The binder, a 68-residue miniprotein, covers a surface of strands, loops and short helical stretches where nonpolar side chains lie among charged ones. This surface belongs to a beta-lactamase-inhibitor-like PepSY-like domain-containing protein from Methylomonas. All structures and binding effects here are computed and await experimental testing.

Target: MHQLVAPLIVAALTMWITNTSATETITVPDKVRTNVLKRHPQAEELKATGNEVHFKNPLLAISYKTVEGDTKMELFRNNGALFTNKMALEAPSEGLPPELKKALTEQFPGGQIKKAELIVNPNGIGEEYEIHVDVGGTLWHVAGTDNGEITEKIKD

Starting binder: MKIKYTYKFTVNGKEKKEEELDEEQLKGLKFVLKINKKYKKNGKVDLDFPSEDGEDQYDYIITGKEVE

This is the structural model for those sequences.
């Protein structure tokens, strides 16, 4: 009884500990780099910004500068295929759904929306929002839905 | 208020005119136009999608500017 439990626990902890080197920077996969450069041969500052989940899809977030000087944020599947991009809302406070604006005002009284990005599900069903809210000089990163549900908030 | 829209569509980074789009690409354009109507307050819609078979990458850019 004790021998079976002890070896399994030790093996699981050992594998977990060896995987804790997750503090390393995220490398842009070759397939992702090739995809971006095929569409934007002069793209600069191509980097992986993190792992994200959108519409229950695990995705790699990528950022780069176009020749026009725009910053693009794209989301890639684990196999290197493009999923979609994050679309900036140029008038962020005006472009948000009314229920989400109401929820933001309630949770961040006196907050100013500095940035908002829209993520459209490629299957045509659903939208997600990423919002930067400044509350007295403190920046918050907020995720929300088109129904006004705030699903994540992270103080910067 | 009048808003003038300009369109840009690329396949793998190569710009194509609307009359050159195939059926899938036209369907994608119609979808992006629906999104544009939702966010049409003086803005830019820039949406990147893969083709259905995953072999091609589509970029749809619609720019709206208020005009007199």
């Amino acid at each position: 009884m004790h021998q079976l439990v002890a070896p399994l626990i030790v093996a699981a902890l050992t594998m977990w500990i060896t995987n804790t080197s997750a503090t390393e920077t995220i490398t842009v996969p070759d397939k992702v780099r090739t995809n971006v450069l095929k569409r934007h041969p002069q793209a600069e500052e191509l980097k992986a910004t993190g792992n994200e989940v959108h519409f229950k899809n695990p995705l790699l977030a990528i950022s780069y500068k176009t020749v026009e000087g725009d910053t693009k944020m794209e989301l890639f599947r684990n196999n290197g295929a493009l999923f979609t991009n994050k679309m900036a809302l140029e008038a962020p406070s005006e472009g948000l759904p009314p229920e989400l604006k109401k929820a933001l005002t309630e949770q961040f009284p006196g907050g100013q929306i500095k940035k908002a990005e829209l993520i459209v599900n490629p299957n045509g069903i659903g939208e997600e929002y990423e919002i930067h809210v400044d509350v007295g000089g403190t920046l918050w990163h907020v995720a929300g839905t088109d129904n006004g549900e705030i699903t994540e908030k992270i103080k910067d | 208020m009048k808003i003038k829209y300009t369109y840009k569509f690329t396949v793998n980074g190569k710009e194509k005119k609307e009359e050159e789009l195939d059926e899938e690409q036209l369907k994608g354009l119609k979808f992006v136009l629906k999104i544009n109507k939702k966010y049409k307050k003086n803005g830019k819609v820039d949406l990147d999608f893969p083709s259905e078979d995953g072999e091609d990458q589509y970029d749809y850019i619609i720019t709206g500017k208020e005009v007199e």

Each step modifies the reference, the best design so far, beginning with the starting binder. Residues belong to the binder unless assigned to the target.

Step 1 is Phe49Glu + Pro50Ile + Glu55Ser + Gln57Glu. Phe49 rests on target Thr84 and Pro122, Pro50 on target Leu82, and Gln57 on target Asn35, Arg39 and Leu82, while Glu55 grazes target Lys38. The variant is predicted to bind far less tightly than the reference. No reliable pose emerges, so contacts cannot explain the loss.

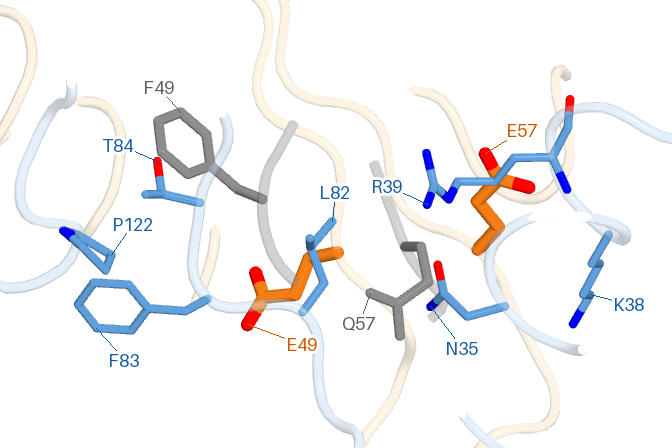
Gln57Glu and Phe49Glu near target Arg39, Leu82 and Pro122, with old side chains gray, new ones orange and target residues blue. Only one of the repeated predictions is pictured each time, with dashes for its possible hydrogen bonds; the text goes by what most predictions agree on, which may be fewer bonds.

Step 2, Asp46Glu, lengthens a strand residue that pairs with target Lys72 and makes a backbone hydrogen bond to target Asn85. Introduced into the reference, it produces a loss in predicted binding. Glutamate keeps both interactions, leaving the cause unclear.

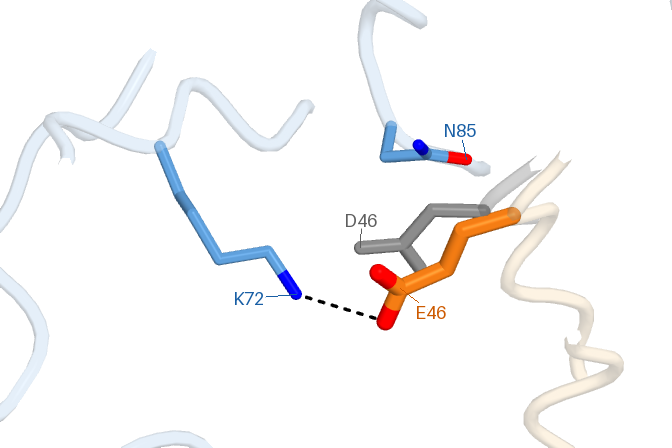
Asp46Glu beside target Lys72 and Asn85.

Step 3 is Ile35Lys + Phe49Trp. Helical Ile35 lies against target Val120, and Phe49 against target Thr84 and Pro122. In silico, affinity declines sharply. Trp49 retains those partners and adds target Val120, whereas Lys35 trades its packing for a salt bridge to target Glu127. That trade may be costly, although neither replacement is isolated.

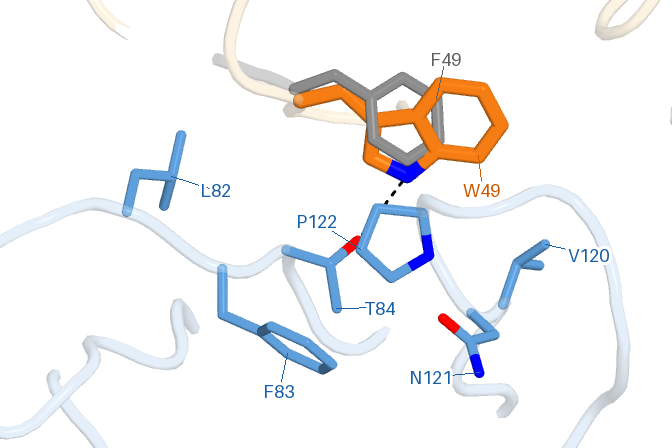
Phe49Trp among target Thr84, Val120 and Pro122.

Step 4, Asn12Asp, alters a loop residue resting on target Lys38. Once it is introduced, the modelled interaction strengthens, and the variant becomes the reference. Asp12 keeps the packing and adds a salt bridge to that lysine, the likely source of the gain.

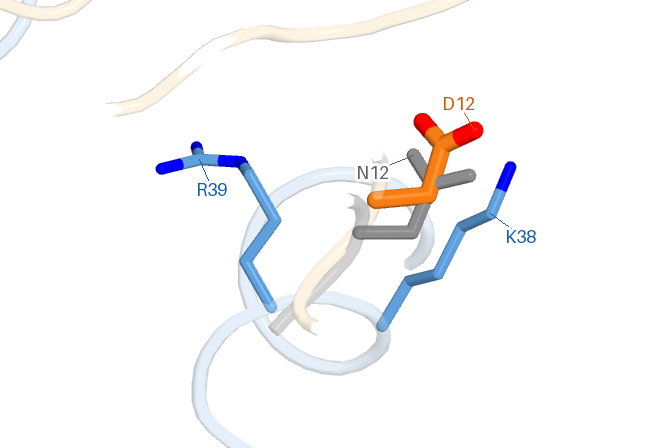
Asn12Asp beside target Lys38 and Arg39.

Step 5 is Lys40Pro + Glu55Asp + Gln57Trp + Gly64Ala. Of these residues, only Gln57 has steady contacts, with target Asn35, Arg39 and Leu82. Predicted binding is far worse than that of the reference. The binder cannot be placed with confidence, and the cause remains unresolved.

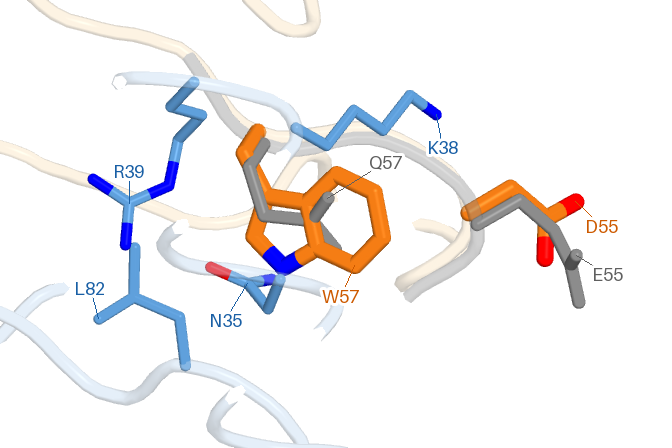
Gln57Trp and Glu55Asp near target Asn35, Lys38, Arg39 and Leu82.

Step 6 is Gly13Arg + Tyr39Ala + Asn42Glu + Val45Ile. Loop residue Tyr39 nestles against target Leu89, Gly95, Leu118 and Tyr129, hydrogen bonding to target Glu127 and Tyr129. Gly13 skims target Lys38 and Arg39, Asn42 bonds to the backbone of target Ala88 and Glu90, and Val45 meets target Met87. The computed outcome is a large loss. Arg13 reaches target Arg39 and Pro41 and Ile45 keeps its partner, but Ala39 and Glu42 make only glancing contact. Removing the aromatic ring plausibly contributes.

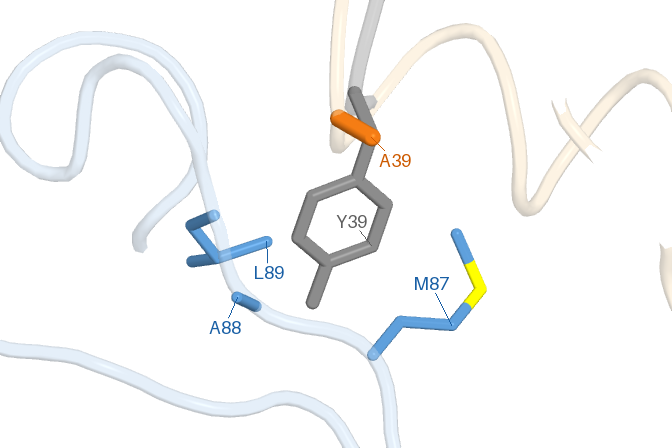
Tyr39Ala near target Met87, Ala88 and Leu89, with the old binder overlaid on the new pose.

Step 7 is Asp12Asn + Asp48Ser. Asp12 pairs with target Lys38, while strand residue Asp48 pairs with target Lys72 and sits near target Glu74. The variant is expected to bind more tightly and becomes the reference. Both salt bridges disappear, but Ser48 preserves backbone hydrogen bonds to target Thr84 and Asn85. Since Asp12Asn undoes an earlier gain, serine is probably responsible, perhaps by relieving repulsion from target Glu74.

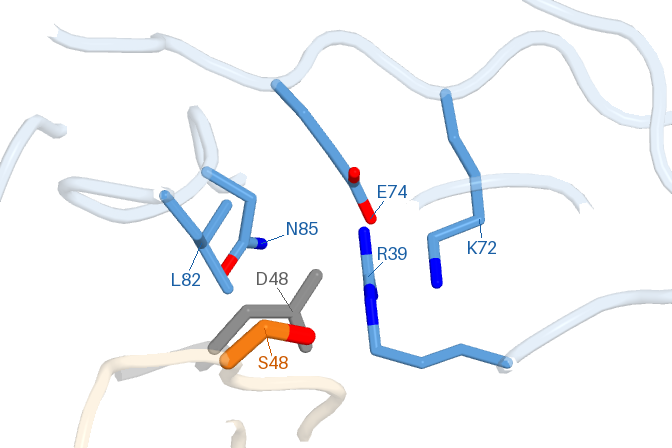
Asp48Ser near target Lys72, Glu74 and Asn85.

Step 8 is Tyr39Asn + Asp46Glu. Tyr39 contacts target Leu89, Leu118, Glu127 and Tyr129, and Asp46 engages target Lys72 and Asn85. Together the replacements produce a large loss in predicted binding. Glu46 keeps its partners, but Asn39 scarcely reaches the target. The loss exceeds that of Asp46Glu in step 2, again suggesting that the tyrosine matters.

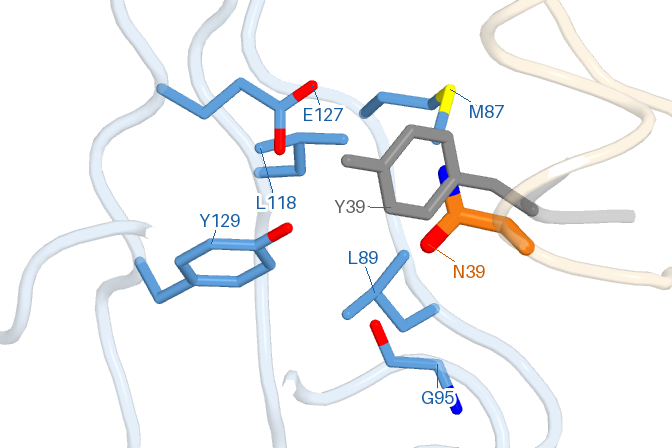
Tyr39Asn near target Leu89, Leu118 and Tyr129.

Step 9, Ile35Thr, changes a helix residue lying against target Met87 and Val120. Computed affinity falls steeply relative to the reference. Thr35 only brushes target Val120. As with lysine in step 3, a polar side chain seems a poor substitute on this nonpolar patch.

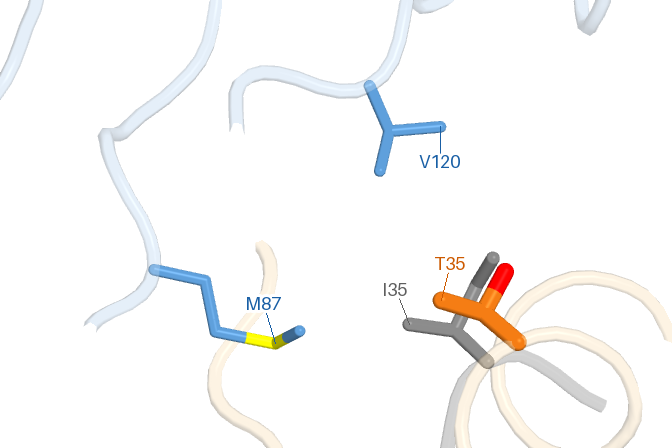
Ile35Thr beside target Met87 and Val120.

Step 10 is Lys40Ala + Gln57Val. Lys40 touches target Met87, bonds to the backbone of target Ala88 and pairs with target Glu90, while Gln57 leans on target Arg39. The modelled interaction persists essentially unaltered, and the reference stays. Ala40 loses steady contact, whereas Val57 adds target Leu82. The effects may cancel, or both may be small.

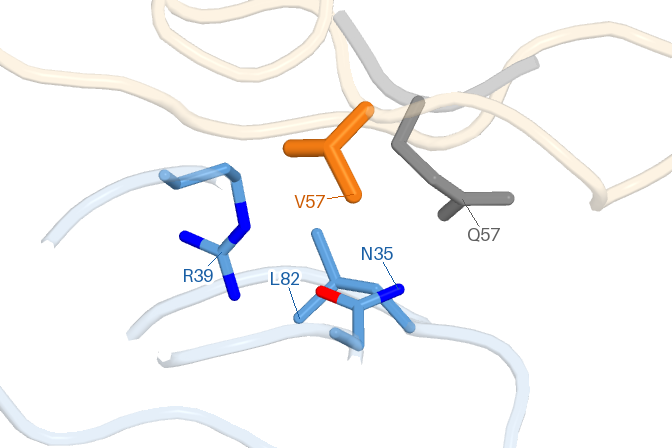
Gln57Val near target Asn35, Arg39 and Leu82.

Step 11, Gly54Glu, adds a side chain at a loop position with no stable target contact. Predicted binding is worse than that of the reference. Glu54 nevertheless gains a salt bridge to target Arg77, a hydrogen bond to target Asn79 and packing against target Ala81. Elsewhere, Ile35 and Lys40 release target Met87, which may offset these gains.

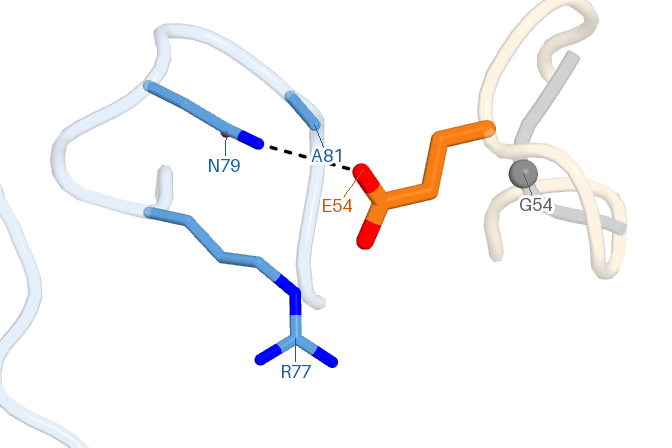
Gly54Glu beside target Arg77, Asn79 and Ala81.

Step 12 is Val45Lys + Leu47Gly, both in the second strand. Val45 sits on target Met87, and Leu47 lightly touches target Thr84, Asn85 and Met87. The computed outcome for engagement is a loss. Lys45 still meets target Met87 and Gly47 makes little contact, so the cause may be indirect, such as glycine loosening the strand.

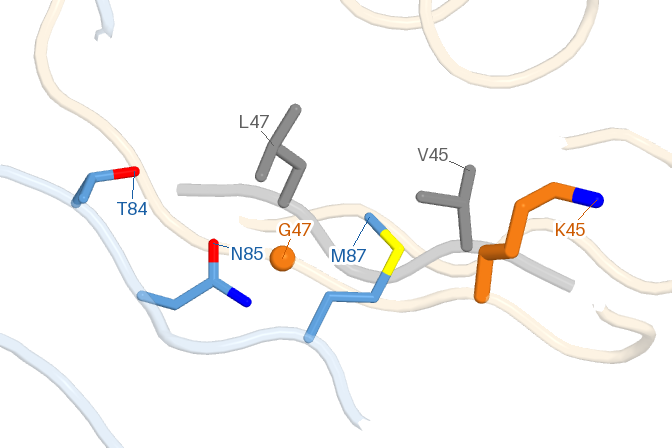
Leu47Gly and Val45Lys near target Thr84, Asn85 and Met87.

Step 13 is Lys40Gln + Phe49Tyr. Lys40 engages target Met87, Ala88 and Glu90, and Phe49 covers target Pro122. The variant is predicted to bind about as tightly as the reference and is not carried forward. Gln40 bonds to the backbone of target Ala88 and Glu90, and Tyr49 stays on the proline, suggesting that both are adequate substitutes.

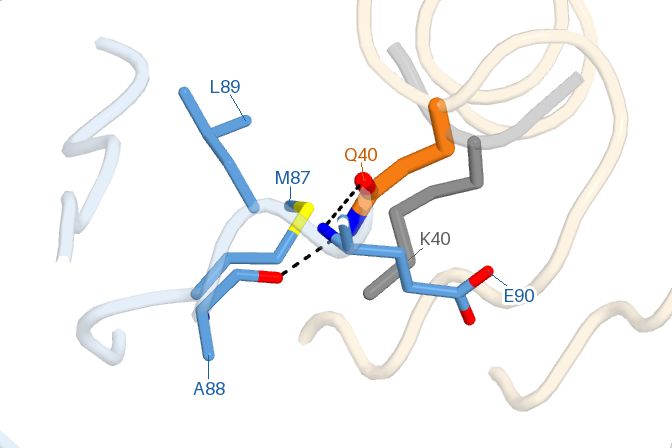
Lys40Gln beside target Met87, Ala88, Leu89 and Glu90.

Step 14 is Leu47Ile + Phe49Glu. Leu47 grazes target Thr84, Asn85 and Met87, and Phe49 lies on target Pro122. The pair produces a large loss in predicted binding, with no dependable pose. Phe49Glu also features in step 1, hinting that charge is unwelcome here, though it is never tested alone.

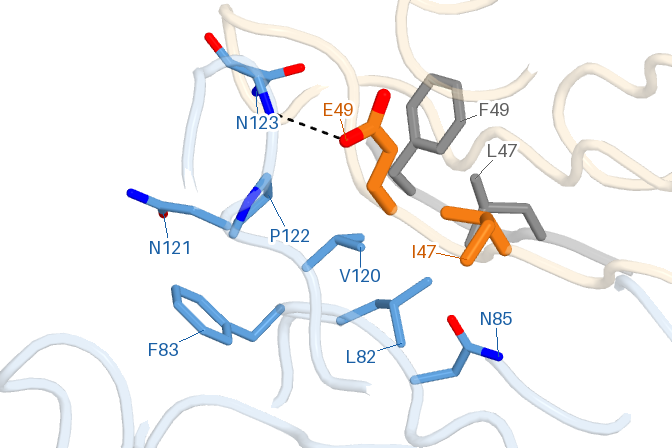
Phe49Glu and Leu47Ile near target Asn85, Val120 and Pro122.

Step 15 is Val45Trp + Asp46Gln. Val45 contacts target Met87, and Asp46 pairs with target Lys72. In silico, affinity drops far below that of the reference. Trp45 remains on the methionine, while Gln46 keeps the backbone bond to target Asn85 but loses the salt bridge. Lost charge, added bulk or both could be responsible.

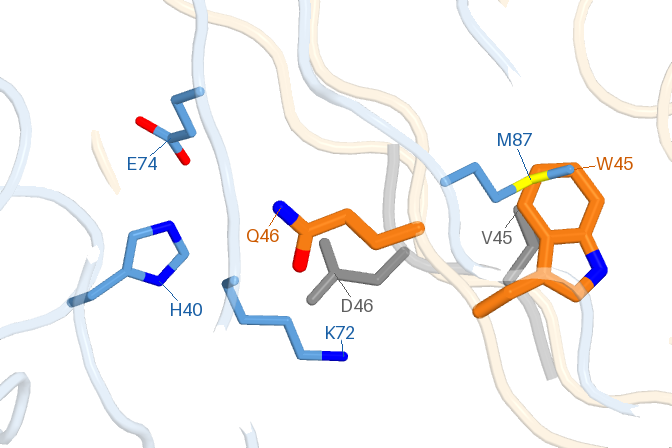
Asp46Gln and Val45Trp near target Lys72, Glu74 and Met87.

Step 16 is Lys38Arg + Gly43Ala + Gly54Glu + Gln57Val. Helical Lys38 hardly reaches target Glu127, neither glycine has a steady partner, and Gln57 rests on target Arg39. With these replacements the modelled interaction strengthens, and the variant becomes the reference. The pose shifts, and Ile35 loses its packing. Arg38 pairs with target Glu127, lies against target Pro97, and hydrogen bonds to target Tyr129 and the backbone of target Gly95. Ala43 skims target Glu90, Glu54 pairs with target Arg77, and Val57 adds target Leu82. Arginine's ability to bridge several partners may explain the gain, but its effect is not isolated.

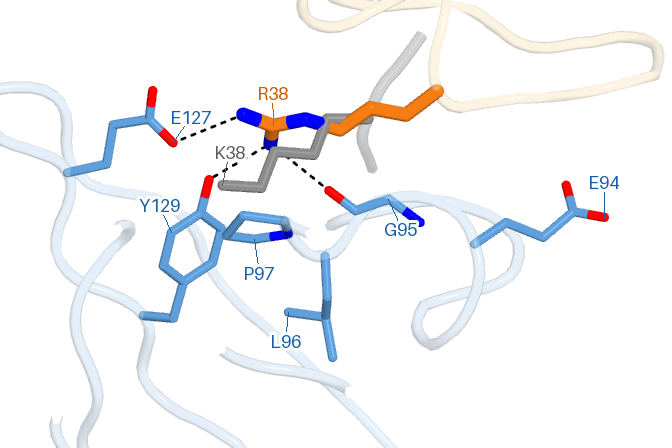
Lys38Arg among target Gly95, Pro97, Glu127 and Tyr129, with the old binder overlaid on the new pose.

The best design overall carries Lys38Arg + Gly43Ala + Asp48Ser + Gly54Glu + Gln57Val. It has a confidently modelled interface and is predicted to bind far better than the starting binder.

Final binder: MKIKYTYKFTVNGKEKKEEELDEEQLKGLKFVLKINKRYKKNAKVDLSFPSEDEEDVYDYIITGKEVE

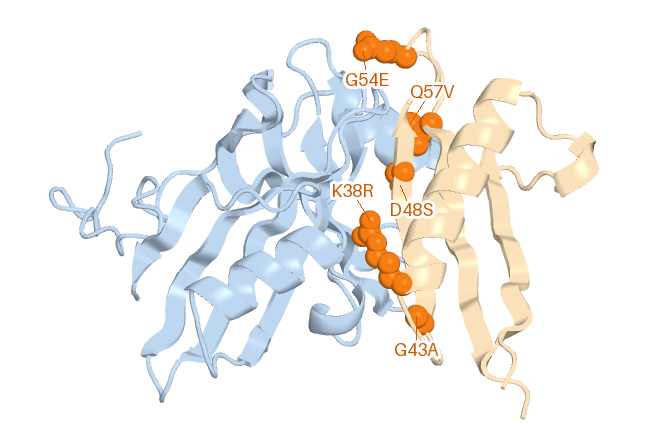
The final complex, with the target pale blue, the binder pale orange and side chains that differ from the start as orange spheres.

The predictions favor a binder strand that makes backbone hydrogen bonds to target Thr84 and Asn85, with Asp46 facing target Lys72 and a small neutral residue at position 48. Nonpolar Phe31, Val45 and Leu47 and an aromatic ring at position 49 cover target Met87, Val120 and Pro122. Tyr39 appears worth keeping, and Arg38 suits the region around target Glu127, at least alongside its accompanying replacements.

The predictions disfavor glutamate at position 46 and, in the earlier pose, a polar residue at position 35. Combined replacements also argue against shrinking Tyr39, placing glycine at position 47 or putting an acid at position 49. A new salt bridge does not ensure better predicted binding: Gly54Glu forms one yet loses ground alone.